# Reading a minibinder interface on a zeta toxin family protein

A glutamate held between two binder arginines is the landmark of this site on the target, a zeta toxin family protein from Fibrella aquatilis. Beside it, the first strand of a 75-residue minibinder slots between two target strands, pairing with a backbone on each side. The binder's second strand and helices extend the interface. All structures and binding effects here are computed rather than measured.

Target sequence: MVITLRSNGADFAIETTLSTRSYVQTIRRARALGYTVTLVFVYLSSPEVAVEGVAKRVAAGGHNIPEAVIRRRYDRALHNLLTLYIPVCDYFIVLNNGEEAVIEVAAGGLGEETVVFDLDCWTQIMNHDGYSE

Starting binder: MKKYIFIIAAMWVDDKEERKKILEKAAELMYERLLPRAENEKERKRSAEKFFKIIKKIAEKPSSDGGYTRIYERQ

Predicted complex (target, then binder):
Amino acid sequence: MVITLRSNGADFAIETTLSTRSYVQTIRRARALGYTVTLVFVYLSSPEVAVEGVAKRVAAGGHNIPEAVIRRRYDRALHNLLTLYIPVCDYFIVLNNGEEAVIEVAAGGLGEETVVFDLDCWTQIMNHDGYSE
Amino acid sequence: MKKYIFIIAAMWVDDKEERKKILEKAAELMYERLLPRAENEKERKRSAEKFFKIIKKIAEKPSSDGGYTRIYERQ
Repeated sequence: MVITLRSNGADFAIETTLSTRSYVQTIRRARALGYTVTLVFVYLSSPEVAVEGVAKRVAAGGHNIPEAVIRRRYDRALHNLLTLYIPVCDYFIVLNNGEEAVIEVAAGGLGEETVVFDLDCWTQIMNHDGYSE
Repeated sequence: MKKYIFIIAAMWVDDKEERKKILEKAAELMYERLLPRAENEKERKRSAEKFFKIIKKIAEKPSSDGGYTRIYERQ
């Protein structure tokens, strides 16, 4: 863990896939120190979209990621989003990066009911079952 | 004064214009979500400014190289 948290510390932004579990405890500690924690998750409708995104990055000079790793992280991220991260964040927003427009899927947080703006997409997310240990 | 951590899971969106578009939408929605929690309009604007600055920095960089995390710190 590279992040050092202090009661009088700076604001942070963390860009991550959420395929790791390690930030759950970081979030809990941060909230105990007075941080407000907000999660923004960009949903991709399938792991194939993620594979294509990485391929574009490689073509532009970025690092390659093996397809099997991408698929595993995609599945883990959705599982962790629902089971680990949403329950511990003050606020969350889930977006879908549509072909024509960015769509708000759902939003909520601790102490708030989840508001669903795109039920079909939210249902796909909730019913995702590709996760494996 | 409240302190903020923003966790942004946009690693698979690597096209620069797509990243900018979706992250700016996220910033707009976050501003809307913070309104009922802010003590006053000044604090709300300050929080929004911090978030937009962070989003701009994230949008200017390519997605991480397959790591789980990239950290952006403000003081």

Each candidate makes one or more swaps in the current lead, the best binder so far. Swaps carry forward only when a candidate takes the lead.

## V13L and Y72I

Together, V13L and Y72I are predicted to have little effect on binding. In the loop after the binder's first strand, Leu13 settles against target Val42, which the valine only grazes. On the second strand, Ile72 gives up the tyrosine's backbone pairing and packing with target Ala13. A gain may offset a loss, or both may be minor. Neither swap is kept.

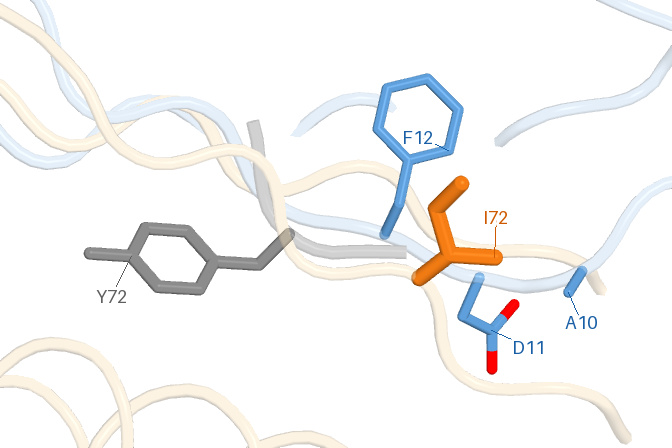
Y72I near target Ala10, Asp11 and Phe12, with the old binder laid onto the new pose, the old side chain gray, the new one orange and target residues blue. Dashes in these pictures mark polar contacts in a single prediction; the text counts only contacts that most of the models share.

## K21R

The K21R change is modelled as neutral for binding. On the binder's first helix, lysine only brushes target Glu100 and Val102, and arginine stays similarly peripheral near target Asn97, Gly98 and Val102. Trading one positive side chain for another probably matters little at this rim.

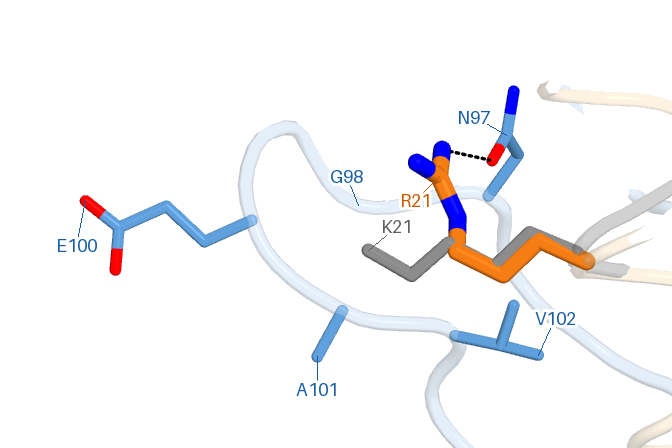
K21R beside target Asn97, Gly98, Glu100 and Val102.

## M11L

The M11L variant's engagement with the target is predicted to intensify. In the binder's loop, methionine rests on target Thr17, whereas leucine only skims target Glu15 and Val42. The gains appear next door: binder Ile8 meets target Val40, and binder Ala10 pairs with the backbone of target Thr16 and lies against target Phe41. The shorter, branched side chain may let the strand's end seat better. This candidate becomes the current lead.

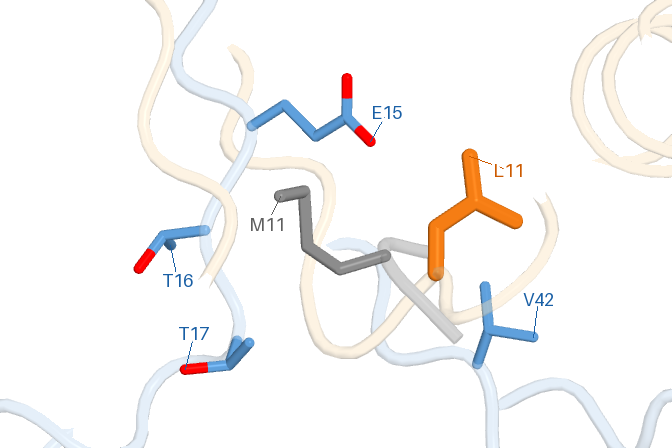
M11L with target Glu15, Thr16, Thr17 and Val42.

## W12I and G66K

If W12I and G66K go ahead, the current lead is expected to be roughly matched. The large rings of binder Trp12 cover a mostly nonpolar target patch including Leu44, Ala50, Val54 and Ile70, of which isoleucine retains only Leu44. In another binder loop, Lys66 reaches target His63, and its backbone hydrogen-bonds to target Arg73. Either this compensates, or the tryptophan contributes less than its footprint suggests.

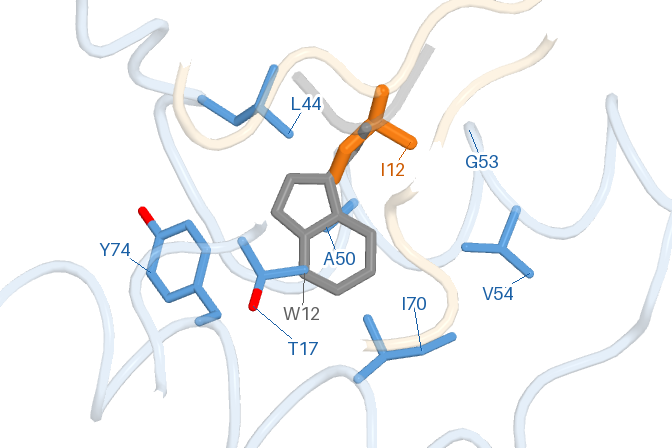
W12I facing target Leu44, Ala50, Val54 and Ile70.

## K3L, F6L and R19L

K3L, F6L and R19L together weaken predicted binding. Both swaps on the binder's first strand preserve their backbone pairing, but Leu3 cannot make the lysine's hydrogen bonds to the backbone of target Arg6, Ser7 and Leu33. On the binder's first helix, Leu19 forfeits the salt bridge to target Glu15 and finds no lasting partner. Lost polar interactions are a plausible cause, though no single swap can be blamed.

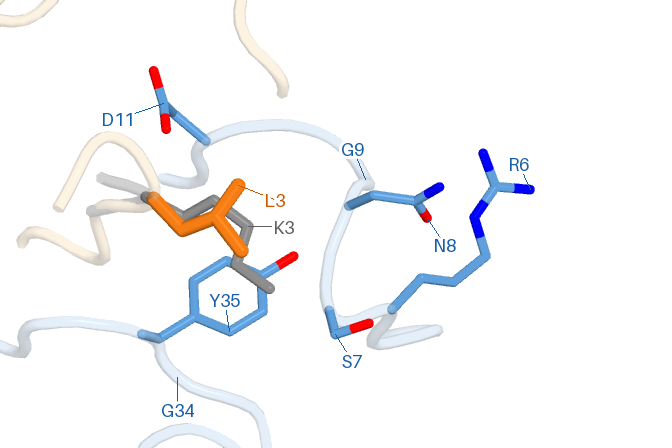
K3L among target Arg6, Ser7, Gly34 and Tyr35.

## R37K and T69S

The combined R37K and T69S change is computed to be neutral. Both sit in binder loops. Lys37 lets go of target Tyr91 and the salt bridge with target Glu112. Ser69 stays against target Tyr23, as the threonine does, adding a hydrogen bond to it and contact with target Thr16. These effects may cancel, and the current lead stands.

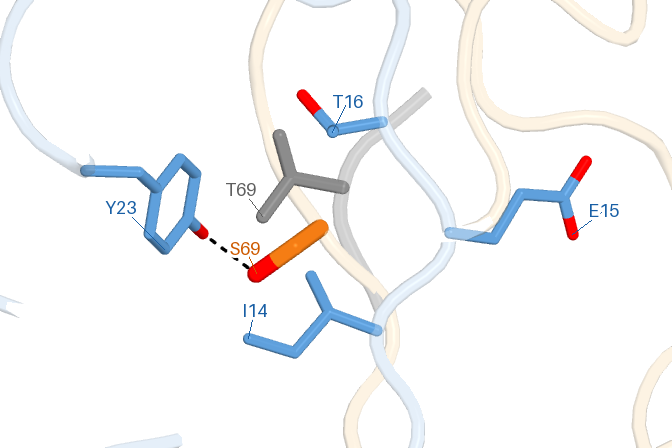
T69S next to target Thr16 and Tyr23.

## R70K

The R70K variant's modelled engagement remains steady. In the current lead, Arg70 on the binder's second strand holds target Glu15 through backbone pairing, without the salt bridge seen at the start. Lysine preserves both that pairing and the charge, which probably explains the tolerance. Arginine stays.

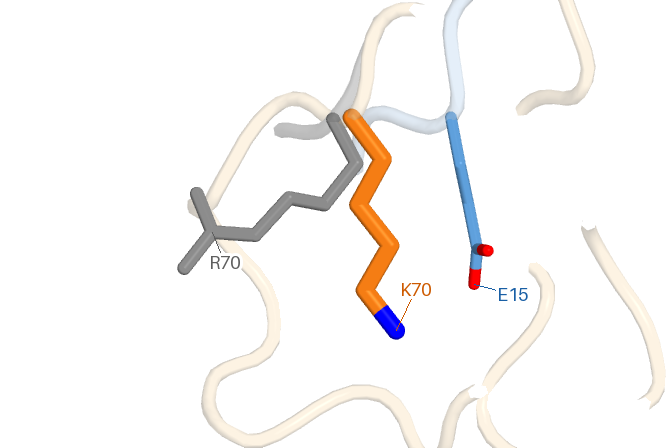
R70K alongside target Glu15.

## A26V and Y68E

With A26V and Y68E in place, the candidate is predicted to bind about as well as the current lead. On the binder's first helix, alanine and valine both rest on target Val40, so the added bulk finds no new partner. At binder loop position 68, tyrosine and glutamate alike only graze target Glu15 and Thr16, perhaps too loosely for the new negative charge to matter.

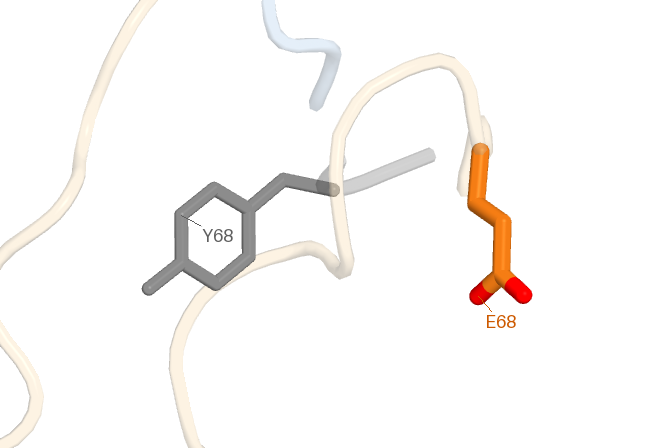
Y68E with the old binder laid onto the new pose and no target residue close enough to draw.

## A9W and G66L

A9W with G66L is predicted to weaken binding. Ala9, at the end of the binder's first strand, nestles against target Leu18 and Phe41 while pairing with the backbone of target Val40 and Val42. Tryptophan loses all of this, even as binder Leu66 gains contact with target Ile65, Ile70 and Arg73. The likeliest reading is that the rings overfill a space suited to a methyl group, although A9W is not tested alone.

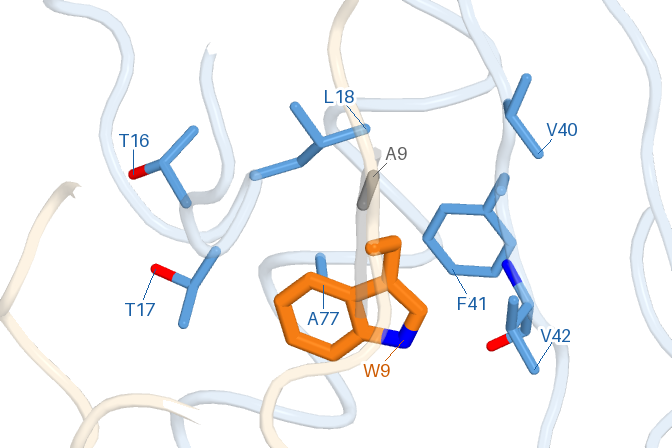
A9W amid target Thr16, Leu18, Val40, Phe41 and Val42.

## I22H

The I22H change hurts predicted binding. On the binder's first helix, isoleucine lies against target Val42 and Asn97. Histidine keeps both, reaches target Val102 and hydrogen-bonds to the asparagine. However, binder Ala10 loses its hold on target Thr16 and Phe41. A polar ring may suit these valine neighbours poorly and disturb the strand's end, so extra local contacts need not make a better interface.

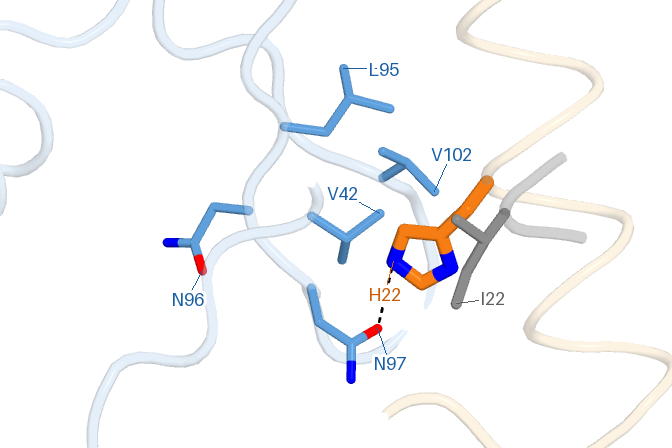
I22H against target Val42, Asn97 and Val102.

## A10G, W12N and T69S

The A10G, W12N and T69S variant's engagement is expected to intensify. The binder's first loop actually sheds contacts: Gly10 loses the alanine's hold on target Thr16 and Phe41, and Asn12 keeps only target Leu44 from the tryptophan's patch. Meanwhile, binder Ser69 adds hydrogen bonds to target Thr16 and Tyr23, both natural partners for a small polar residue. Farther away, binder Glu18 hydrogen-bonds to target Asn97, and binder Lys25 forms a salt bridge with target Glu104.

A smaller, more flexible loop may let the binder settle differently. Credit belongs to the set, especially as T69S brings no gain alongside R37K. All three swaps join the current lead.

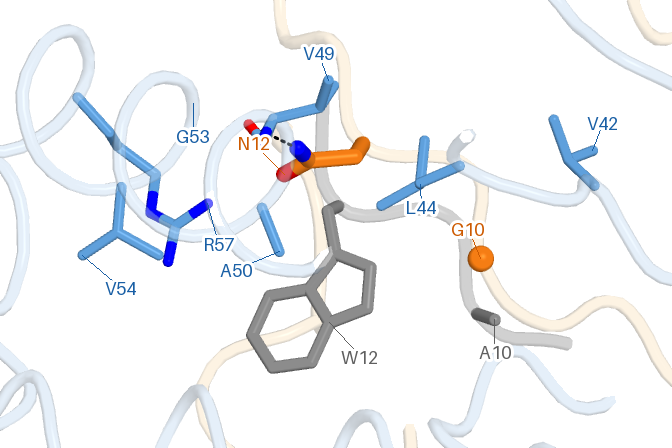
W12N and A10G near target Val42, Leu44, Val54 and Arg57.

## I5L

If I5L goes ahead, the current lead is about equalled in modelled binding. On the binder's first strand, leucine preserves the backbone pairing with target Thr36 and Thr38 and the packing against target Phe12 and Val37, while trading target Tyr35 for Ile14. This nonpolar pocket appears to accept either shape.

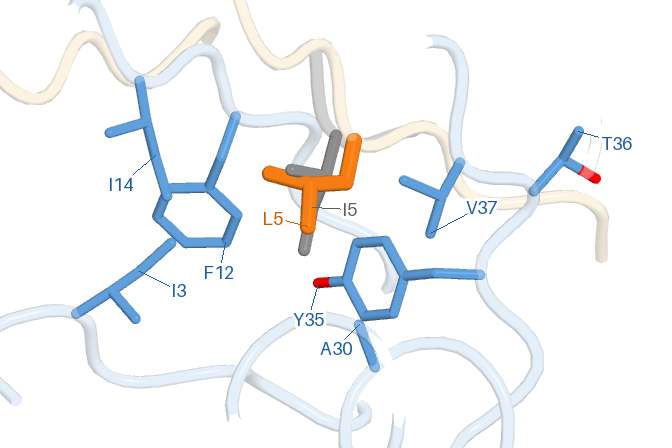
I5L surrounded by target Phe12, Ile14, Tyr35 and Val37.

## K3N and Y72E

K3N and Y72E have little effect on predicted binding. Binder Asn3 retains contact with target Tyr35 and backbone pairing with target Thr36. Binder Glu72 leaves the tyrosine's partners, target Ala13 and Glu15, for target Ala10 and Phe12. The second strand seems to slide, since binder Ile71 now pairs with target Ala13, and binder Ser69 with target Glu15. This alternative pairing may absorb the losses.

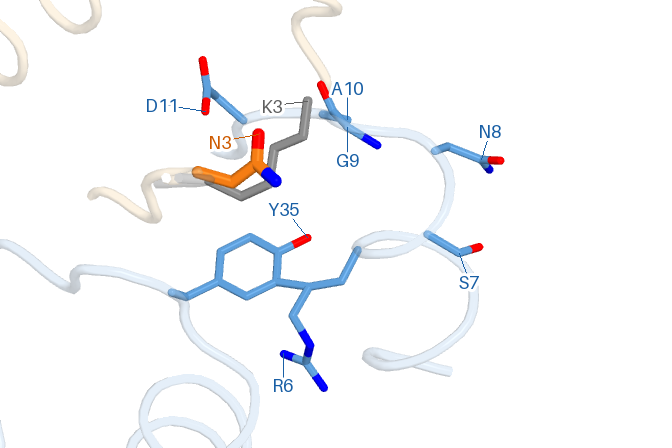
K3N near target Asn8, Gly9, Ala10 and Tyr35.

## R33K and I54L

The combined R33K and I54L change is predicted to help binding. On the binder's first helix, Lys33 keeps the salt bridge to target Glu104 and now also lies against that residue and target Phe117. Lysine's hydrocarbon stem and charged tip plausibly suit an aromatic ring beside an acid. On the binder's second helix, Leu54 draws back from target Ala13, while elsewhere the backbone of binder Asn12 gains a hydrogen bond to target Arg57. The swaps' contributions cannot be separated, and both carry forward.

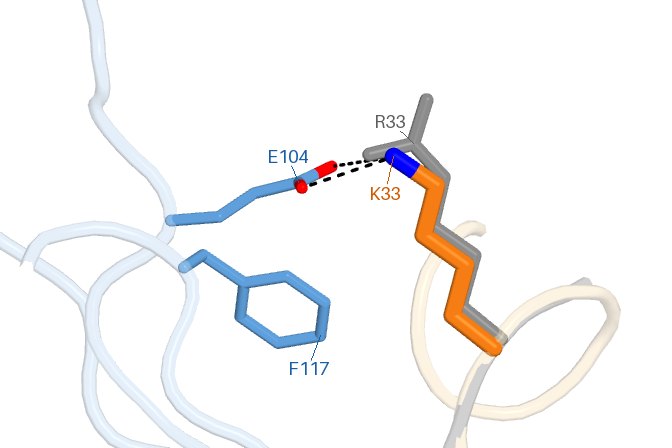
R33K with target Glu104 and Phe117.

## M30V and R70K

The M30V and R70K variant's computed engagement fades. Val30, on the binder's first helix, still touches target Ile93 despite being shorter than methionine. Binder Lys70 keeps its backbone pairing with target Glu15 but lacks the salt bridge that arginine makes in this lead. R70K alone is neutral in an earlier lead without that bridge, so the cost may come from breaking it now, from shortening position 30, or from both.

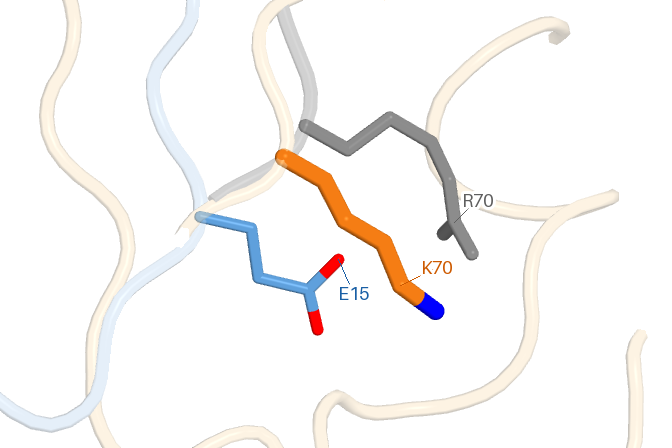
R70K opposite target Glu15.

## R19F and Y72Q

If R19F and Y72Q go ahead, the current lead is expected to remain the better binder. Neither new residue keeps a stable hold on the target. Binder Phe19 loses the salt bridge to target Glu15, and binder Gln72 loses a hydrogen bond to that glutamate, along with pairing and packing at target Ala13. Other candidates tolerate swaps at position 72, whereas both that remove Arg19 fare worse, which points to the arginine without proving its role.

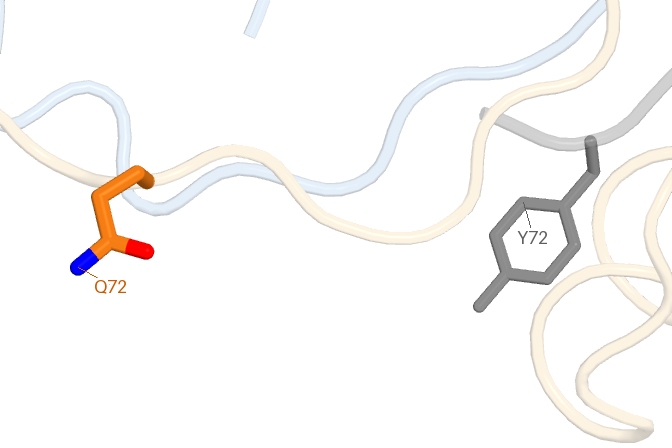
Y72Q with the old binder overlaid on the new pose and no target residue near enough to show.

## L34V

L34V is predicted to leave binding about the same. In the loop after the binder's first helix, leucine touches target Tyr91 and Ala107, while valine meets target Phe117. Binder Leu35 picks up the tyrosine, but binder Lys33 loses the phenylalanine and its salt bridge to target Glu104. The contacts seem merely redistributed, and leucine stays.

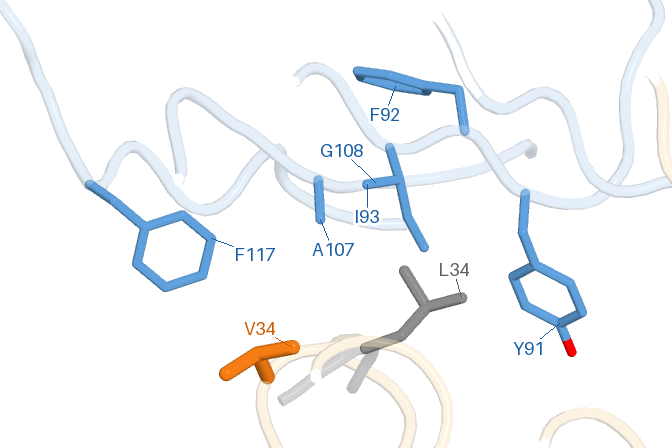
L34V among target Tyr91, Ile93, Ala107 and Phe117.

## The resulting design

The best design overall carries A10G, M11L, W12N, R33K, I54L and T69S, and it is predicted to bind far better than the starting binder.

Final binder: MKKYIFIIAGLNVDDKEERKKILEKAAELMYEKLLPRAENEKERKRSAEKFFKLIKKIAEKPSSDGGYSRIYERQ

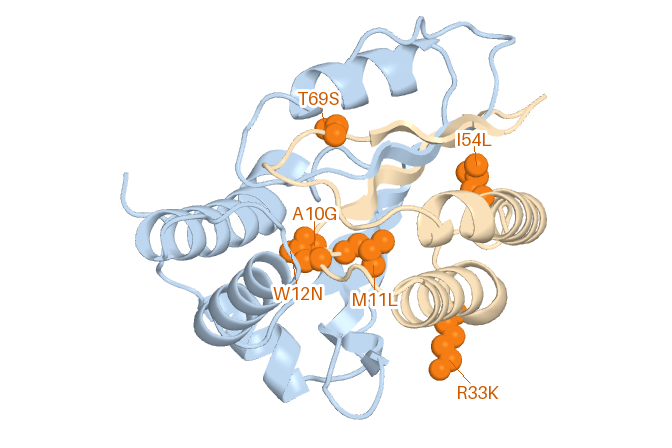
The whole final complex, with the target pale blue, the binder pale orange and side chains that differ from the start as orange spheres.

## What this target wants from a binder

The predictions favor a binder strand, positions 3 to 9, paired with target Phe12 to Thr16 on one side and target Thr36 to Val42 on the other. Branched nonpolar side chains at binder positions 5 and 7 meet a hydrophobic surface, with isoleucine or leucine serving at 5. Position 9 appears to need something small.

Around that strand, they favor keeping binder Arg19 near target Glu15, with more conditional support for binder Arg70. The binder's first helix does well with nonpolar Ile22 and Met30, and with Lys33 beside target Glu104 and Phe117. In the binder's loops, Leu11 is the only gain shown in isolation. Gly10, Asn12 and a hydrogen-bonding Ser69 are favored as a set, as are Lys33 and Leu54.

The predictions argue against histidine at binder position 22 and, from combined swaps, against a bulky ring at 9, a hydrophobic residue at 19, and valine at 30 together with lysine at 70. Large side chains are not rewarded simply for touching more of the target: preserving the first strand's pairing and the charged partners of target Glu15 appears to matter more.